The target is a bacterial ATP-dependent zinc protease, possibly a single domain of it: MGKGESVRPTVGWREWVSLPDIGIDRIKGKIDTGARTSALHAVDLHQYFDEGVLRIRFRVYPVQRDSTSHLTCDAEVIDERSVKISAGVAEVRPVIRTNLCLGASCWPIDLTLTDRASMGFRLLLGRRALQRRVLVDPSRSFLSLDPTS

The starting antibody Fv, with its heavy chain (HC) and light chain (LC) each numbered sequentially, is: VH: DVQLQESGPSLVKPSQTLSLTCSVTGDSVTKGAWSWIRKFPGNRLEYMGYVLTPRLAYYNPSLKSRISITRDTSKNQYYLDLNSVTTEDTATYYCANGALDYWGQGTLVTVSA VL: DIVLTQSPATLSVTPGNSVSLSCRASQSVLNRLHWYQQKSHESPRLLIKAATTLVSGIPSRFSGSGSGTDFTLSINSVETEDFGMYFCQQYEYFPLTFGGGTKLEIK

Backbone model:
Amino acid sequence: MGKGESVRPTVGWREWVSLPDIGIDRIKGKIDTGARTSALHAVDLHQYFDEGVLRIRFRVYPVQRDSTSHLTCDAEVIDERSVKISAGVAEVRPVIRTNLCLGASCWPIDLTLTDRASMGFRLLLGRRALQRRVLVDPSRSFLSLDPTS
Amino acid sequence: DVQLQESGPSLVKPSQTLSLTCSVTGDSVTKGAWSWIRKFPGNRLEYMGYVLTPRLAYYNPSLKSRISITRDTSKNQYYLDLNSVTTEDTATYYCANGALDYWGQGTLVTVSA
Amino acid sequence: DIVLTQSPATLSVTPGNSVSLSCRASQSVLNRLHWYQQKSHESPRLLIKAATTLVSGIPSRFSGSGSGTDFTLSINSVETEDFGMYFCQQYEYFPLTFGGGTKLEIK
Repeated sequence: MGKGESVRPTVGWREWVSLPDIGIDRIKGKIDTGARTSALHAVDLHQYFDEGVLRIRFRVYPVQRDSTSHLTCDAEVIDERSVKISAGVAEVRPVIRTNLCLGASCWPIDLTLTDRASMGFRLLLGRRALQRRVLVDPSRSFLSLDPTS
Repeated sequence: DVQLQESGPSLVKPSQTLSLTCSVTGDSVTKGAWSWIRKFPGNRLEYMGYVLTPRLAYYNPSLKSRISITRDTSKNQYYLDLNSVTTEDTATYYCANGALDYWGQGTLVTVSA
Repeated sequence: DIVLTQSPATLSVTPGNSVSLSCRASQSVLNRLHWYQQKSHESPRLLIKAATTLVSGIPSRFSGSGSGTDFTLSINSVETEDFGMYFCQQYEYFPLTFGGGTKLEIK
């Protein structure tokens, strides 16, 4: 019986997820509890106005090590975040809000866009995206249903 | 329905900061981006920048670090600060919404000793 | 920065005749181009948005065409209230940029 608690699925330290609002049906995400804010590796970042709304067009390579398959994505820019990349140096990143689907659930997340790649991962999911949604088992991988299955 | 009105000084001395206010009615400054544009003698228009959130503003590189655009949601106003002005900053200054379909009347600012 | 080149710089026309004003972009701006009218001592008035869409309340004698790099504003049967400055403005790239304008004047 619910006592104000929700059942939170256990996920591995990496999972297959989707970002359907920007057309990414399958992407590998690292669960990064050391980061507050989520990040997506994106290139060719291009901001523009459409009917007074600030938008950003960008390219994503959702398949790691495949530089020939890419998606052109477009989203509203809702904010900007300064992120420290080294002592005394910061990177300014646009922020979008988009739905993350992980396992059987979908919910909105804030996602920074950066052209700084992480080796095996285009998508890093931080604490703000995951809090109150999942429990993380750092010894496991891919516990959730693959979105393309 | 949206109305914008510029206010501020019409004369500023060189090296001072030009500060203008845009008062908005019929829409909230929290919704979308809010812009400043200026028109020089000779009819050249220059987009100066916008403010979207307290953390997100855009400034034309031609103005570099001289420009700041901020907003005050309690007054439904947004502001232009242009530092270290010279006579080349003499222009009519306009505020406008992000779509640039609603413009203020414009205010002439002369930079002169 | 995207340069918008408007031609001619000045266009003299007898009321009742039709005119076309040109705007050429230094690279493609897709359809993200606005046309404005500005009369003396007034603020710019948006006439055409997104290259071809007539703004509500603007007379149907105004129309816009083109995409990419070449754009045209047409005024069928110019009326005396149409005299003034006309600007194109692109919003595909930051900074947003304006053309140098075309002055429409009575012949």

All structures and effects on binding described here are computational predictions, not measurements.

The first candidate is HC Arg55→Tyr + HC Gly98→Phe + LC Phe94→Glu. In the starting design, HC Arg55 forms a salt bridge with target Asp79, HC Gly98 grazes target Phe49 and Gly52, and LC Phe94 packs against target Gln47, Tyr48, Phe49 and Leu54. The variant behaves in the prediction as a severely compromised binder. It cannot be placed reliably on the target. Losing a salt bridge, crowding a tight space and putting a charge against hydrophobic residues could each contribute.

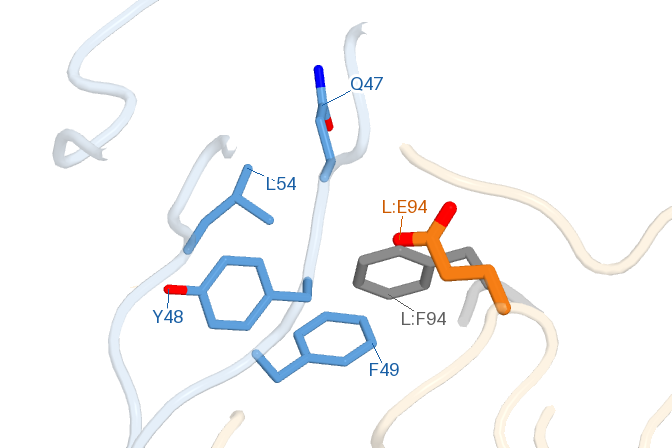
LC Phe94→Glu beside target Gln47, Tyr48, Phe49 and Leu54, with the old side chain gray, the new one orange and the target's residues blue. Throughout, dashed lines are the polar contacts of just the one model drawn; the text follows the consensus of the predictions, so the two can differ.

HC Leu52→Arg replaces a CDR-H2 leucine that rests on target Leu54. Introducing it is predicted to lower binding sharply. No dependable arrangement of the complex emerges, but a long, charged side chain is probably a poor substitute in a compact hydrophobic contact.

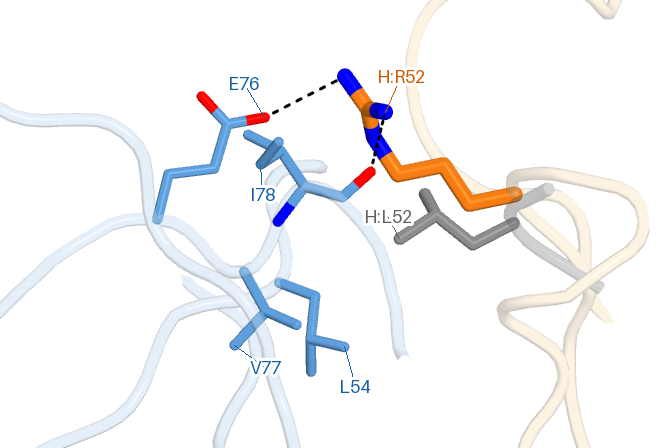
HC Leu52→Arg with target Leu54, Glu76, Val77 and Ile78.

In CDR-L1, LC Arg32→Tyr removes an arginine that lies against target Tyr48, near the like charge of target Arg57. Set against the starting design, the variant is expected to bind much more weakly. Its position on the target is uncertain. Any relief of charge repulsion seems to be outweighed, perhaps because a rigid ring cannot follow the surface as arginine does.

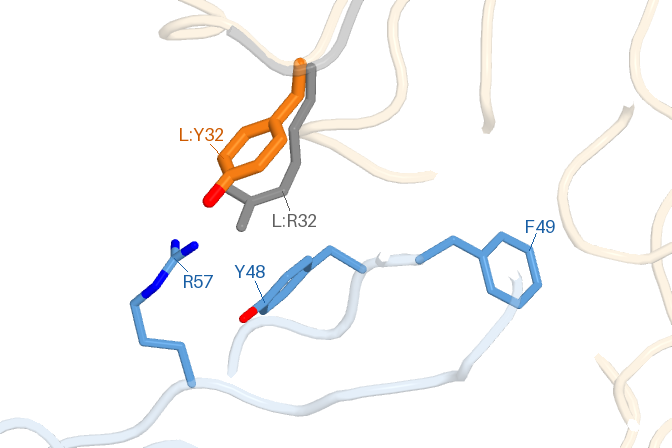
LC Arg32→Tyr, laid onto the earlier design's pose, with target Tyr48, Phe49 and Arg57.

LC Tyr91→Glu alters a CDR-L3 residue that packs against target Phe49. The prediction suggests that this mutation is highly favorable to binding, and the variant becomes the current lead. The glutamate keeps that packing, also touches target Asp50, and hydrogen-bonds to the backbone of target Glu51 and Gly52, while its own backbone pairs with that of Phe49. Nearby, LC Arg32 gains a hydrogen bond to the Phe49 backbone and LC Lys49 settles against Glu51. These bonds to the strand edge and adjoining loop appear to outweigh repulsion from Asp50.

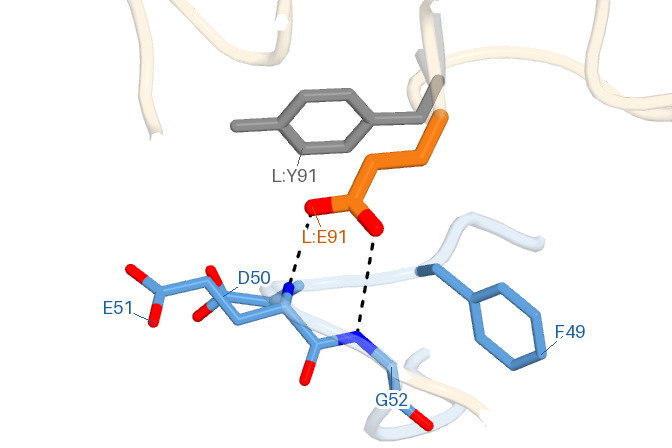
LC Tyr91→Glu with target Phe49, Asp50, Glu51 and Gly52.

The next candidate, HC Ala99→Asn, changes a CDR-H3 alanine that touches target Glu51 in the current lead. The modelled complex is likely far looser than that of the lead. The Fv has no well-defined placement, possibly because a larger, polar group does not fit beside this target loop.

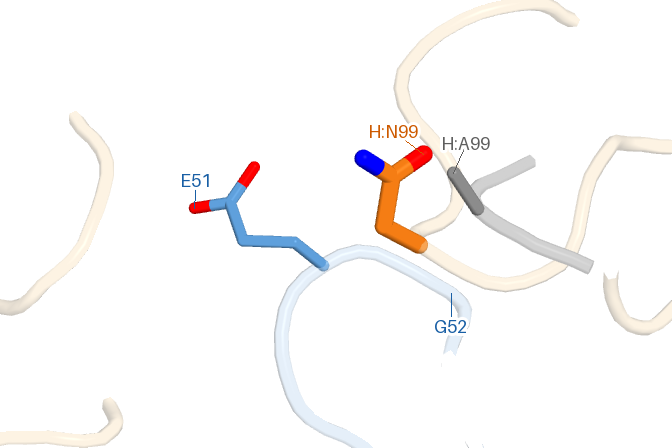
HC Ala99→Asn next to target Glu51 and Gly52.

LC Glu91→Arg + LC Tyr93→Ala + LC Leu96→Tyr affects much of CDR-L3. Glu91 bonds to the target backbone, Tyr93 leans on target His46, and Leu96 packs against target Phe49. This variant is computed to be a greatly impaired binder, and no credible docking is found. Arginine might seem suited to the acidic Asp50 and Glu51, yet its side chain cannot accept hydrogen bonds as glutamate does. The other mutations may be equally responsible.

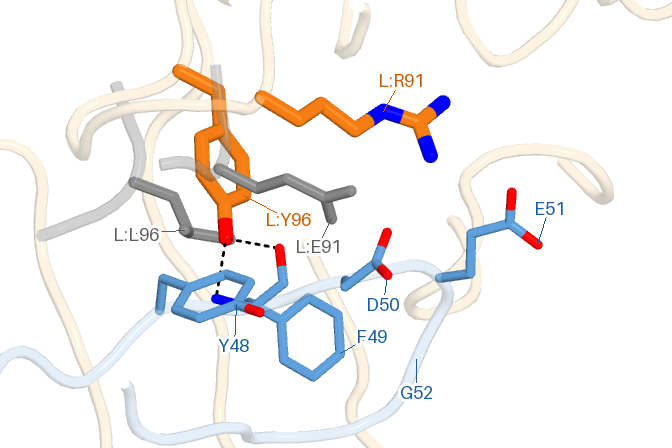
LC Glu91→Arg and LC Leu96→Tyr with target Tyr48, Phe49, Asp50, Glu51 and Gly52.

LC Glu92→Gln neutralizes a residue that forms a salt bridge with target Arg57 and hydrogen-bonds to target His46 through both side chain and backbone. Introducing it is expected to reduce binding greatly. Glutamine retains only the backbone bond. Elsewhere, LC Arg32 loses its bond to target Phe49, LC Glu91 its bond to Gly52, and LC Lys49 its packing on Glu51. Since the shape hardly changes, the negative charge probably anchors this part of the light chain.

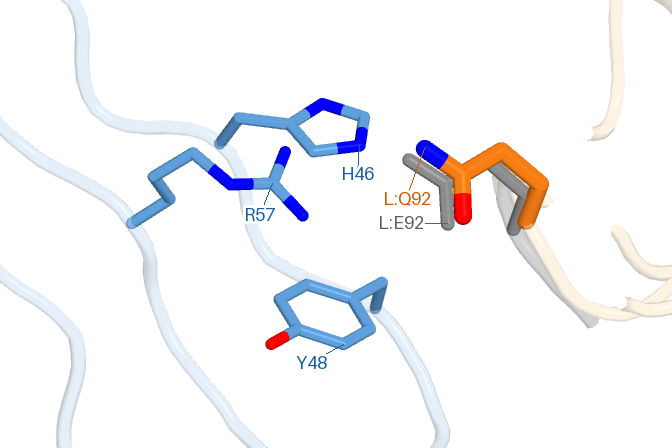
LC Glu92→Gln with target His46, Tyr48 and Arg57.

HC Ala99→Asp returns to the alanine that touches target Glu51. Compared with the current lead, the variant is predicted to bind far less tightly, and its orientation is unresolved. Repulsion from Glu51 is plausible, but neutral asparagine fares poorly too, so size or polarity is the more general explanation.

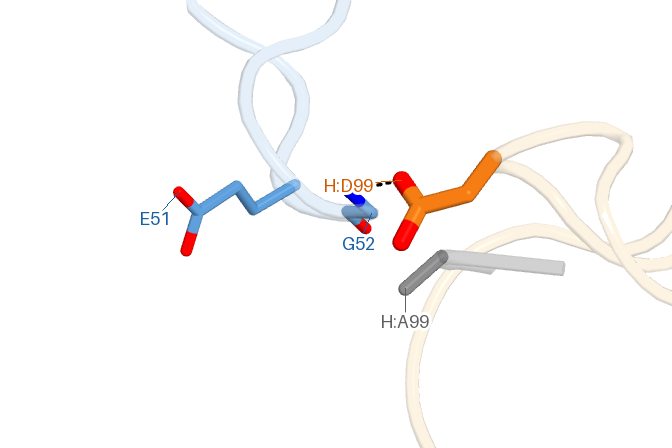
HC Ala99→Asp next to target Glu51 and Gly52.

HC Arg55→Glu + HC Leu56→Thr + LC Glu92→Pro involves both chains. In the lead, HC Arg55 pairs with target Asp79 and bonds to the Glu80 backbone, HC Leu56 packs against target Leu54, Asp79 and Glu80, and LC Glu92 holds target His46 and Arg57. The combination appears strongly unfavorable to modelled binding, leaving no trustworthy structure of the complex. The groups that form salt bridges to Asp79 and Arg57 are removed together, although the effect of each mutation cannot be separated.

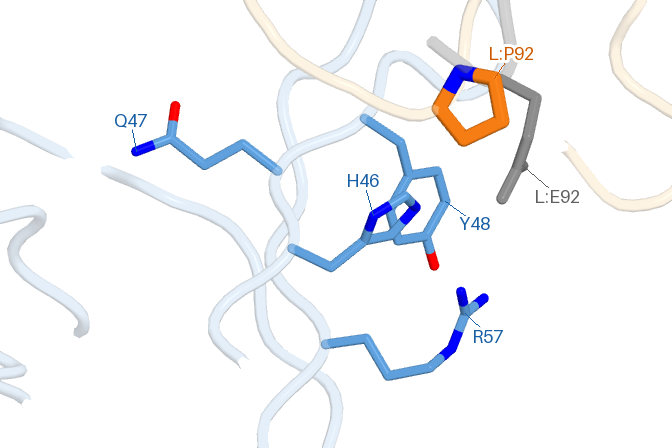
LC Glu92→Pro with target His46, Gln47, Tyr48 and Arg57.

Another candidate is LC Arg32→Lys + LC Tyr93→Asp + LC Leu96→Val. Arg32 packs against target Tyr48 and bonds to the Phe49 backbone, while Tyr93 touches target His46 and Leu96 touches Phe49. The resulting complex is predicted to be much looser than the lead's. All the replacements keep their packing partners, and the lysine even forms a salt bridge with target Asp50. However, its predecessor's bond to Phe49 is gone, as is the side-chain bond from LC Glu92 to His46. The new ion pair apparently does not compensate, though no single mutation can be blamed.

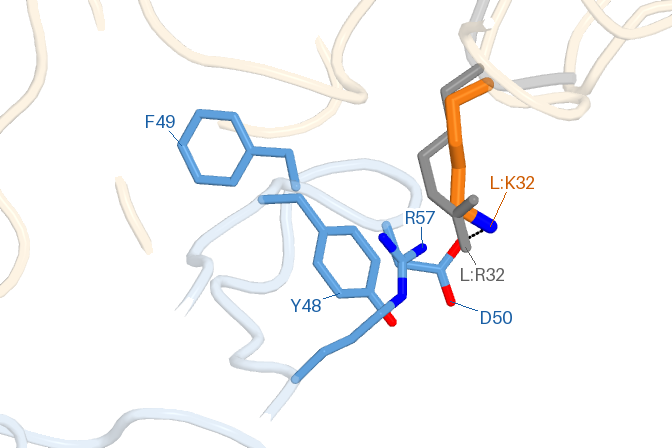
LC Arg32→Lys with target Tyr48, Phe49, Asp50 and Arg57.

HC Gly98→Leu adds a side chain where CDR-H3 only brushes target Phe49 and Gly52. The variant behaves computationally as a much poorer binder. It finds no convincing position on the target, which suggests that the gap is too small for leucine.

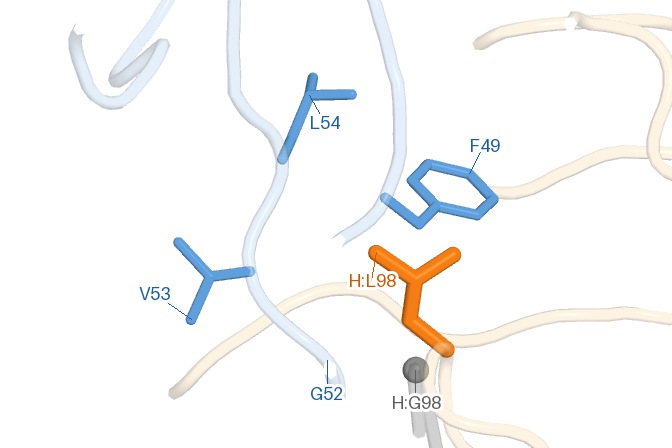
HC Gly98→Leu with target Phe49, Gly52, Val53 and Leu54.

HC Tyr50→Phe removes the hydroxyl from a CDR-H2 ring that packs against target Phe49 and Leu54. Introducing it is predicted to raise binding, and the mutation joins LC Glu91 in the current lead. The ring keeps the same partners, and HC Arg55 now packs against target Asp79. The hydroxyl makes no hydrogen bond to the target, so its removal may spare the cost of burying a polar group in a hydrophobic patch.

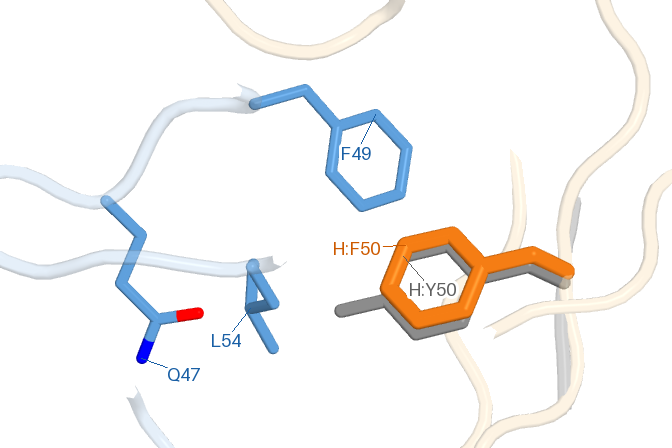
HC Tyr50→Phe with target Gln47, Phe49 and Leu54.

LC Glu91→Tyr restores the original residue in place of the glutamate that bonds to the backbone of target Phe49 and Glu51. Relative to the current lead, the variant is computed to bind far more weakly. Tyrosine keeps only the packing against Phe49, while LC Arg32 loses its backbone bond and LC Lys49 its packing on Glu51. This mirrors the forward mutation and supports the view that glutamate organizes the neighboring contacts.

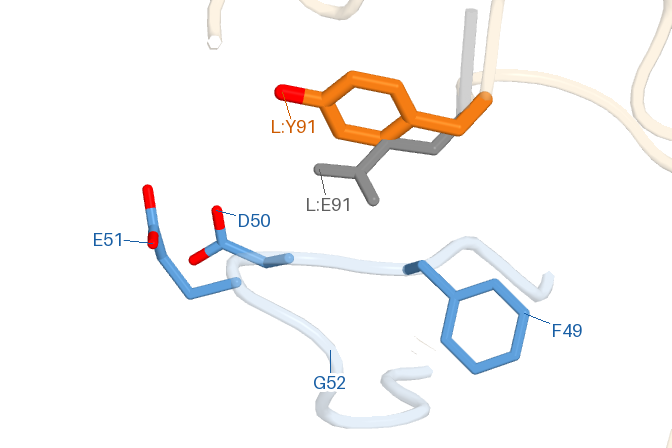
LC Glu91→Tyr with target Phe49, Asp50, Glu51 and Gly52.

In HC Leu56→Tyr + HC Gly98→Ala + LC Phe94→Leu, the outgoing HC Leu56 lies against target Leu54, Asp79 and Glu80, HC Gly98 skims target Phe49 and Gly52, and LC Phe94 covers target Gln47, Tyr48, Phe49 and Leu54. The set appears favorable to predicted binding and is carried into the current lead. HC Tyr56 keeps the leucine's contacts, reaches target Val77 and hydrogen-bonds to Gln47. HC Ala98 packs against Phe49 and Gly52, suggesting that a methyl group fits where leucine does not, and HC Leu52 gains contact with target Ile78. LC Leu94 retains only Gln47 and Phe49, perhaps leaving room for the tyrosine. The gain belongs to the set as a whole.

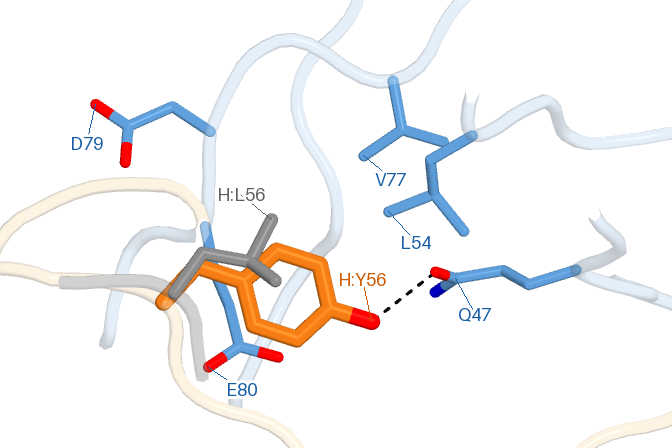
HC Leu56→Tyr with target Gln47, Leu54, Val77, Asp79 and Glu80.

HC Leu52→Trp enlarges a residue that now sits against target Val77 and Ile78. The modelled complex is likely much looser than with the current lead. Tryptophan touches target Leu54 instead, HC Thr53 and Arg55 lose their packing on target Asp79, and HC Ala98 loses Phe49. Together with the arginine result, this implies that the site has little room for anything larger than leucine.

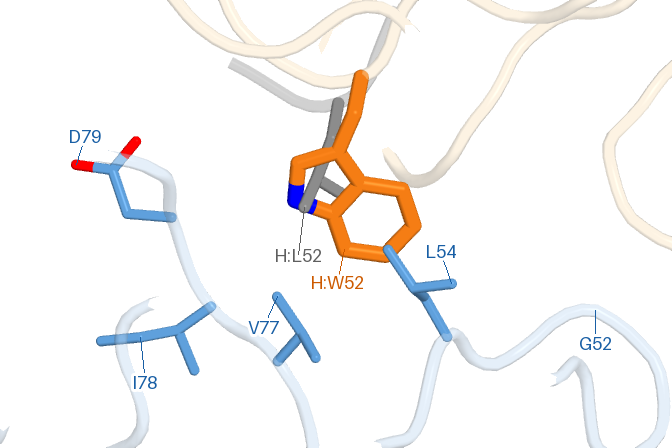
HC Leu52→Trp with target Gly52, Leu54, Val77, Ile78 and Asp79.

HC Tyr56→Leu + LC Glu91→Tyr + LC Leu94→Phe restores starting residues. In the lead, HC Tyr56 bonds to target Gln47 and packs against the patch around Val77, LC Glu91 bonds to the target backbone, and LC Leu94 touches Gln47 and Phe49. The variant is predicted to be a weaker binder. Phenylalanine regains target Tyr48 and Leu54, but the hydrogen bonds from HC Tyr56, LC Glu91 and LC Arg32 disappear, along with contacts to Val77 and Ile78. This candidate differs from the earlier LC Glu91→Tyr variant only by HC Ala98, so its milder decline hints that the alanine helps.

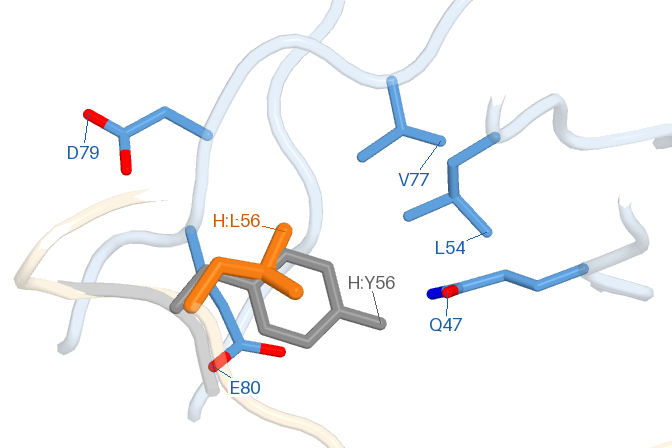
HC Tyr56→Leu with target Gln47, Leu54, Val77, Asp79 and Glu80.

The best design overall carries HC Tyr50→Phe + HC Leu56→Tyr + HC Gly98→Ala + LC Tyr91→Glu + LC Phe94→Leu. Its interface is modelled with confidence, and it is predicted to bind far better than the starting Fv: VH: DVQLQESGPSLVKPSQTLSLTCSVTGDSVTKGAWSWIRKFPGNRLEYMGFVLTPRYAYYNPSLKSRISITRDTSKNQYYLDLNSVTTEDTATYYCANAALDYWGQGTLVTVSA VL: DIVLTQSPATLSVTPGNSVSLSCRASQSVLNRLHWYQQKSHESPRLLIKAATTLVSGIPSRFSGSGSGTDFTLSINSVETEDFGMYFCQQEEYLPLTFGGGTKLEIK

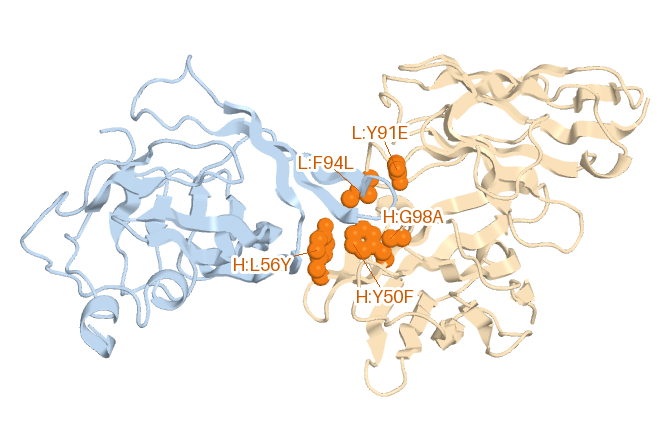
The final complex, with the target pale blue, the binder pale orange and the side chains that differ from the start as orange spheres.

The predictions favor a binder that surrounds target Phe49 and Leu54 with closely fitted hydrophobic groups and hydrogen-bonds to the adjacent backbone. Phenylalanine at HC 50 suits this patch, together with alanine at HC 33 and HC 98 and leucine at LC 94 and LC 96. Beside it, leucine at HC 52 meets target Val77 and Ile78, and tyrosine at HC 56 both packs and bonds to target Gln47, although its benefit is seen only in combination.

Among the polar positions, the clearest preferences are for glutamate at LC 91, bonding to the target backbone at Phe49 and Glu51, and glutamate at LC 92, engaging target His46 and Arg57. Arginine at LC 32 supports them by binding the Phe49 backbone and, in the final design, target Asp50. The favored design also retains LC Lys49 against target Glu51, and HC Thr53 and Arg55 against target Asp79.

The predictions disfavor bulky residues at HC 52 and HC 98, larger polar residues at HC 99, tyrosine at LC 32 or LC 91, and loss of the charge at LC 92. Nearby like charges are a poor guide on their own, since LC Glu91 and LC Arg32 each sit close to one and are still preferred, apparently for the specific contacts they make.